Mutating a minibinder against a DUF4286 protein

The target was a DUF4286 domain-containing protein from Bacteroidota. Its binding site lay across several beta strands and the loops beside them.

Target sequence: MVVYNVTISLDVSVAEDWLTWMRETHIPDVMATGHFRDSKICRVHGEEEGGVTYAIMYTAISQEDLDTYQEKHSPRLQQEHTEKFQGKFASFRTLLSVLQEFK

Starting binder sequence, 90 residues: SNKLELDLVLKVKDPELREEIRNIIDEIVEDADNPKAAIRAIKHEIRQALTANGYDVKNAIKIGFPSEEEAELVVSVDGEVEIEVRLRLQ

Every structure and every effect on binding described here came from computation, not from experiment. In the starting model, the binder's first helix lay against target F92, its second helix ran across the strands toward target residues 44 to 51, and the loop between the helices met target G87.

The first variant carried D33Q/E45H. Binder D33, in the connecting loop, had hydrogen-bonded to the backbone of target G87, and E45, in the second helix, had rested against target F92. Predicted affinity fell sharply. The variant could not be placed reliably on the target, so its contacts offered no explanation, and the starting design was kept.

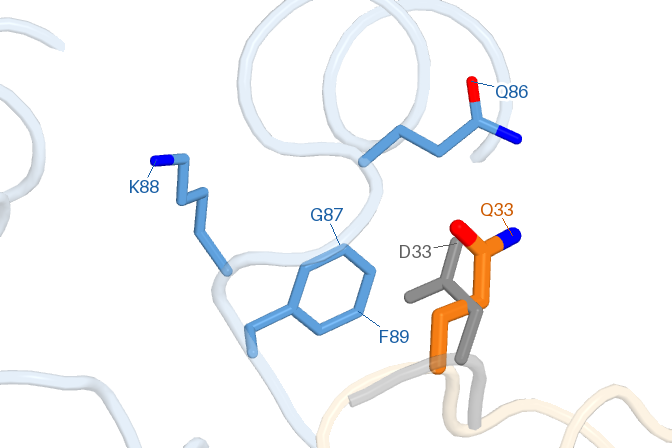
D33Q beside target Q86, G87, K88 and F89, with the old side chain gray, the new one orange and target residues blue. Here and below, any dashes link polar atoms that lie close in one sampled model; the description keeps to bonds found in a majority of the models.

D33Y changed only the loop aspartate that bonded to target G87. The predicted effect was negative, and the binding arrangement became uncertain. A bulky aromatic ring may have been hard to accommodate where the two loops met.

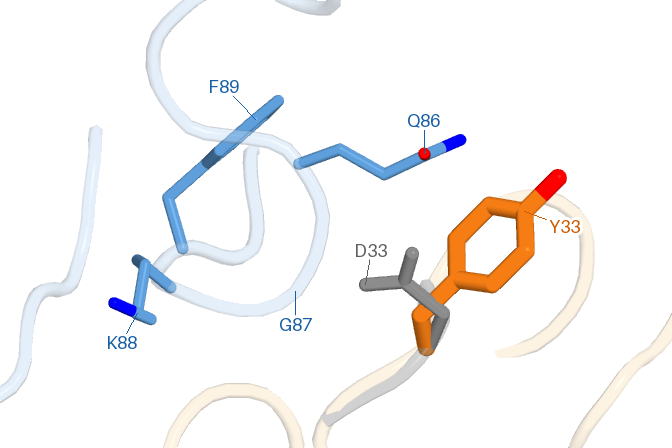
D33Y near target residues Q86 to F89.

Next came E27M/A32R/R40K/E45M. Binder E27 and E45 had both touched target F92, while A32 had grazed target A90. R40, in the second helix, had formed a salt bridge with target D11 and hydrogen bonds to the backbone of target E49 and G50. The modelled interface deteriorated badly, leaving no dependable pose. Lysine keeps arginine's charge but offers fewer hydrogen bonds, a possible cost that could not be separated from the other three mutations.

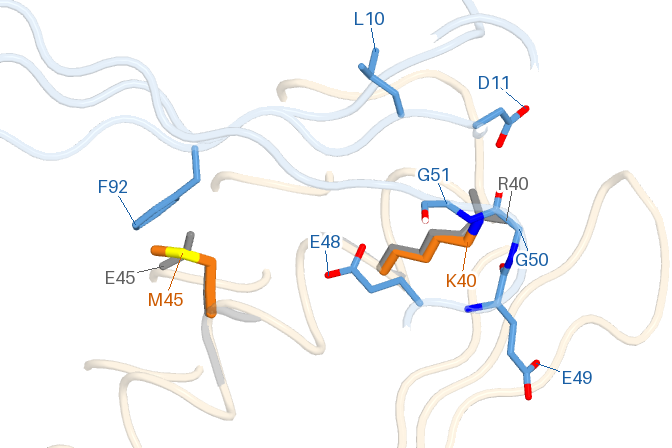
R40K/E45M laid onto the earlier design's pose, with target D11, E48 to G51 and F92.

A41V/E45H altered neighbouring turns of the second helix, where A41 had scarcely reached target S9 and A90, and E45 had lain against target F92. Predicted affinity rose greatly, making this the best design so far. V41 now packed against S9 and A90, while H45 kept the F92 contact and both touched and hydrogen-bonded to target T7. Valine probably filled spare room over the strands as histidine found a polar partner, although their shares of the gain were unknown.

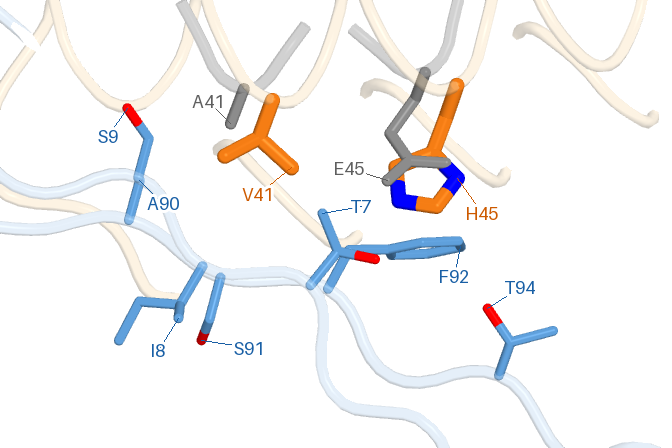
A41V/E45H over target T7 to S9 and A90 to F92.

On that new background, I28S/K43G replaced a first-helix isoleucine that touched target F92 and a second-helix lysine that brushed target E47. The pair was expected to hurt considerably. S28 hardly reached the target, and although V41 gained F92, it lost A90. Binder N34 and R40 also lost their bonds to target D11. Glycine tends to destabilize helices, so it may have unsettled this region, but the serine could also have contributed.

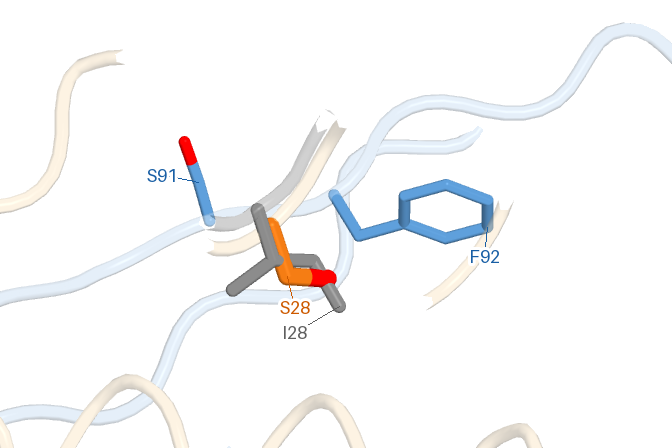
I28S beside target S91 and F92.

D33N/H45Q put amides in place of the binder residues that hydrogen-bonded to target G87 and T7. Predicted affinity stayed about level, and the mutations were not kept. N33 and Q45 made those same bonds, and Q45 still touched target F92, which likely explained the tolerance.

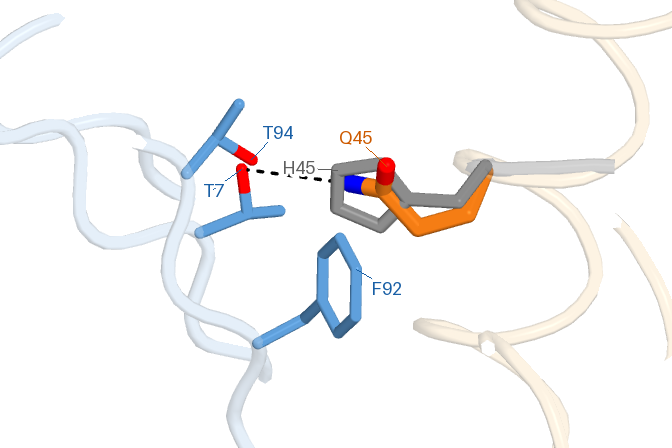
H45Q with target T7, F92 and T94.

I28T exchanged the isoleucine against target F92 for a smaller residue that also branches at its beta carbon. The modelled interface improved, and the mutation joined A41V/E45H in the best design so far. T28 only skimmed target A90, S91 and F92, but binder V41 gained contact with F92. Trimming one side chain may have let another settle more closely.

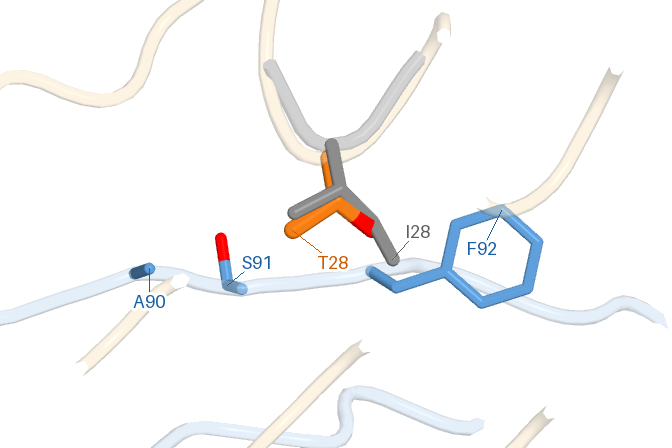
I28T beside target A90, S91 and F92.

In N23F/D33Q/A37M/V41S, the original N23 had lightly touched target F92, and D33 had bonded to target G87. Binder A37 had sat against target S9, F89 and A90, and V41 against S9 and A90 to F92. The predicted effect was strongly negative, and no trustworthy complex emerged. Crowding by methionine and loss of valine's nonpolar packing were both plausible causes, neither tested alone.

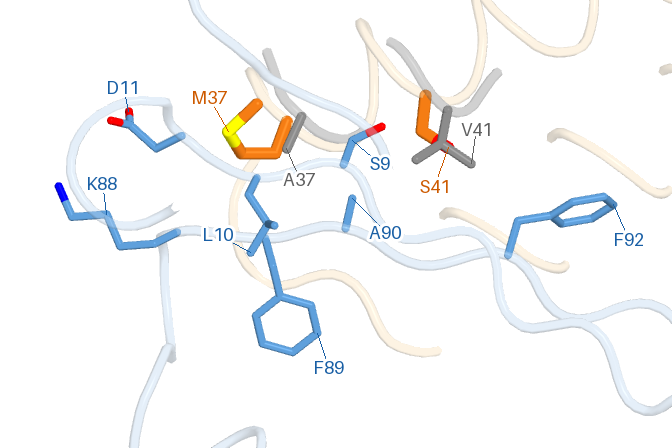
A37M/V41S among target S9 to D11, K88 to A90 and F92.

T28I/V41L/H45Q/I46L restored isoleucine where threonine had skimmed the strands. It also replaced V41 over target S9 and A90 to F92, H45 at target T7 and F92, and I46, which had no lasting target contact. Predicted affinity fell. L41 touched T7 instead of S9, and Q45 made no bond to T7. Binder R40 lost its hydrogen bond to target S9, and K43 its salt bridge to target E49. Since glutamine had been tolerated earlier, the longer leucine at 41 may have shifted the helix.

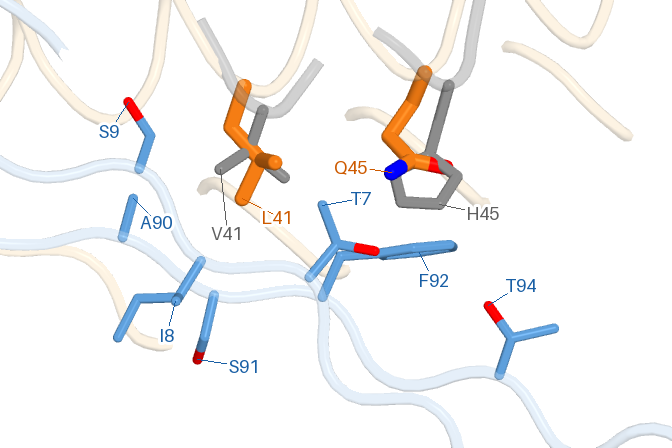
V41L/H45Q over target T7 to S9 and A90 to F92.

I24F/R40N changed a first-helix contact with target F92, along with the arginine that bonded to target S9, D11 and the backbone of L10 and E49. The modelled interface deteriorated severely. F24 still met F92, but N40 retained only the bond to E49, and binder N34 lost its bond to D11. Asparagine, short and neutral, probably could not sustain arginine's network, though the larger F24 may also have interfered.

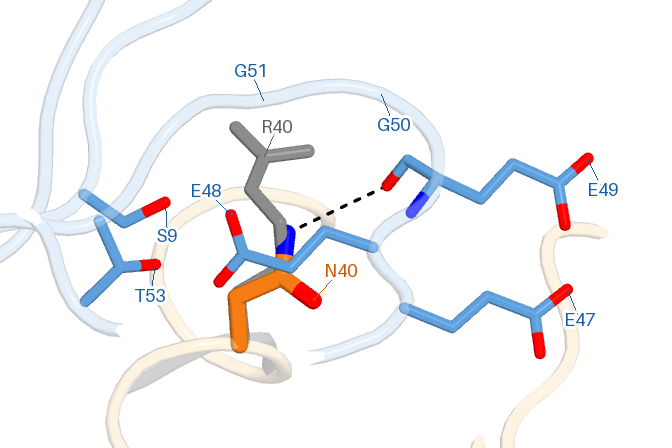
R40N with target S9, E47 to G51 and T53.

I24V/T28S/A37S/R40F combined two first-helix mutations near target F92 with replacement of the alanine against target S9, F89 and A90 and the arginine paired with target D11. Predicted affinity fell steeply, and the binder's placement was unresolved. Phenylalanine can supply neither arginine's salt bridge nor its hydrogen bonds, making it one likely cause among the four.

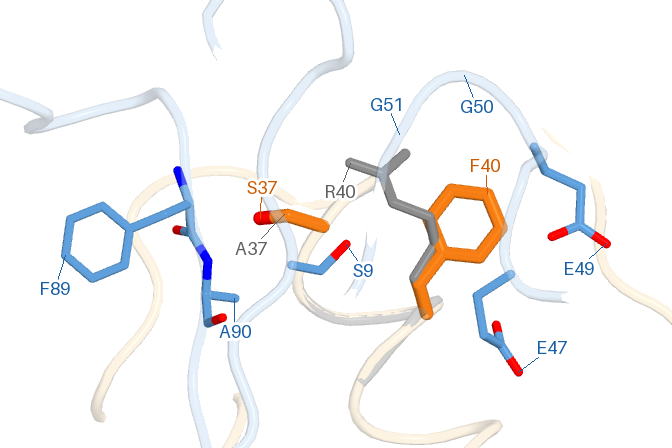
R40F/A37S laid onto the earlier design's pose, with target S9, E49 to G51, F89 and A90.

E30G/D33Q removed a first-helix glutamate with no persistent target contact and the aspartate bonded to target G87. The predicted effect was roughly neutral, so the best design so far stood. Q33 touched and hydrogen-bonded to target Q86, apparently trading one loop contact for another of similar worth.

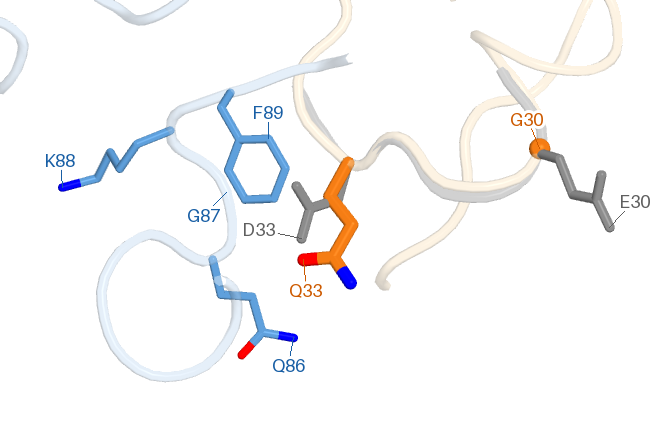
D33Q/E30G with target residues Q86 to F89.

T28N replaced only the threonine lying lightly over target A90, S91 and F92. This was expected to hurt a great deal. N28 packed against F92, yet binder A37 lost target S9 and V41 lost target S91. Asparagine's shape and more polar end may have disturbed the seating of the second helix, at a cost greater than any local gain.

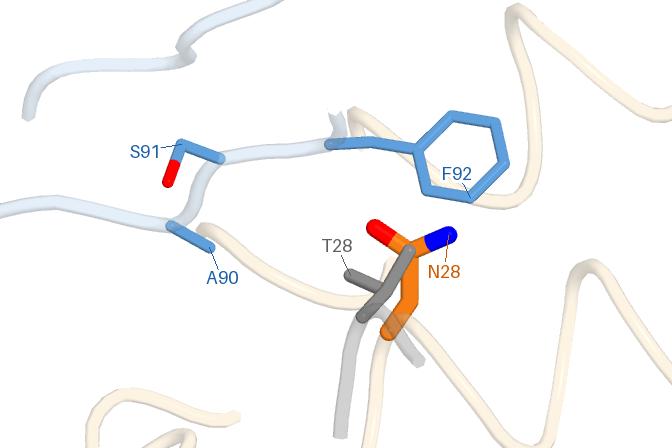
T28N beside target A90, S91 and F92.

N2E/A37L/V41L/H44E changed N2, which had no regular target partner, the small A37 and V41 over the strands, and H44, which had leaned on target V44. Predicted affinity fell far below that of the best design so far. L37 reached target L10, D11 and K88, but binder N34 and R40 lost their bonds to D11, and E44 lost touch with the target. The leucines may have crowded the interface, while glutamate brought negative charge near an acidic target loop.

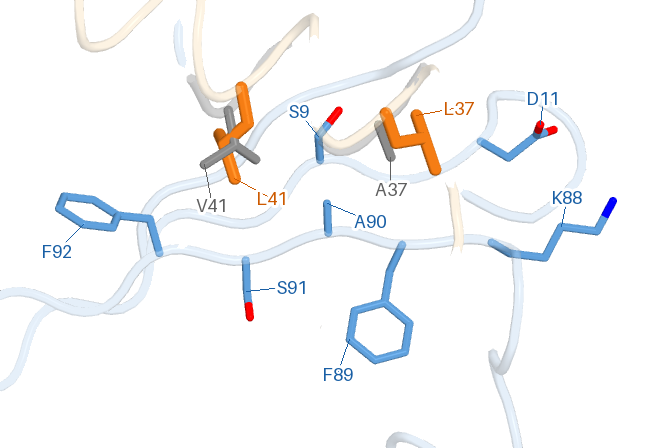
A37L/V41L among target S9, D11 and K88 to F92.

D33Q was then tested alone, again replacing the aspartate bonded to target G87. Predicted affinity was essentially unchanged, and aspartate was retained. Q33 rested against target Q86 without a hydrogen bond, suggesting that the G87 bond was dispensable in this background.

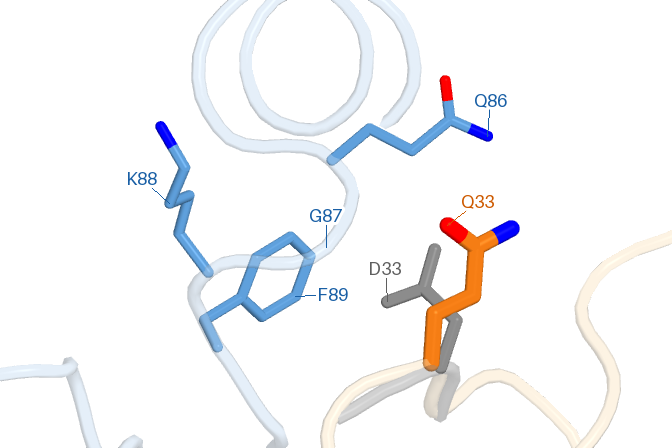
D33Q near target Q86, G87, K88 and F89.

E20R/V29A/E30G/H45M changed three first-helix residues that lacked stable target contacts, plus the histidine that bonded to target T7 and touched F92. Predicted affinity rose, and all four mutations were kept. M45 packed against T7 and F92 without the hydrogen bond, and R20 just reached target F92 and T94. Binder V41 gained target I8 but lost F92, while A37 lost target S9 and K43 its salt bridge to target E49. Flexible, nonpolar methionine may have suited the surface beside F92, but these mixed changes did not single out a cause.

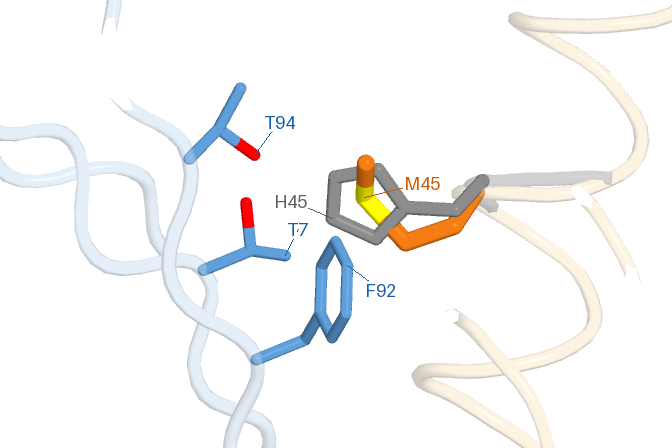
H45M with target T7, F92 and T94.

That variant was the best overall. It carried E20R/I28T/V29A/E30G/A41V/E45M relative to the start, with a confidently modelled interface and much higher predicted affinity.

Final binder sequence: SNKLELDLVLKVKDPELRERIRNIIDETAGDADNPKAAIRVIKHMIRQALTANGYDVKNAIKIGFPSEEEAELVVSVDGEVEIEVRLRLQ

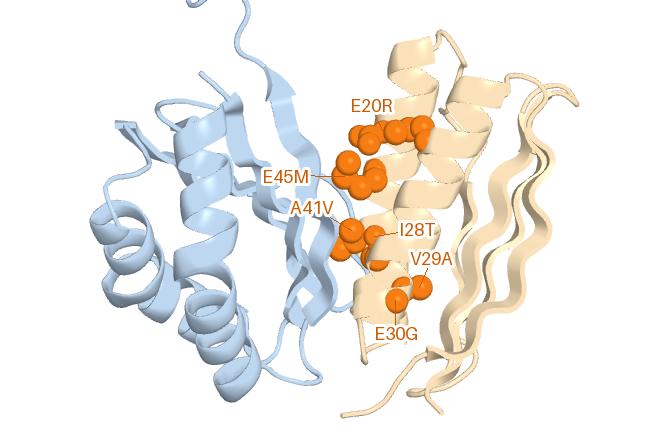
The whole final complex, with the target pale blue, the binder pale orange and side chains that differ from the start as orange spheres.

Against this target, the predictions favored a second helix seated closely on the strands, with alanine at binder position 37 against target F89 and A90, and valine at 41 over target I8, S9, A90 and S91. They favored arginine at 40, bonding to target S9, D11 and the E49 backbone, with binder N34 also holding D11. Position 45 accepted histidine, glutamine or methionine beside target T7 and F92, with methionine in the best design. Binder I24 and E27 covered F92, H44 met target V44, and threonine was the preferred residue at 28. Position 33 tolerated aspartate, asparagine or glutamine in the improved designs.

The clearest things to avoid were asparagine at 28 and tyrosine at 33, each unfavorable on its own. Predicted affinity also fell whenever R40 or A37 was replaced, or V41 became leucine or serine, although those mutations always came with others. Overall, the predictions favored compact side chains over the strands that left the polar bonds around target D11 intact.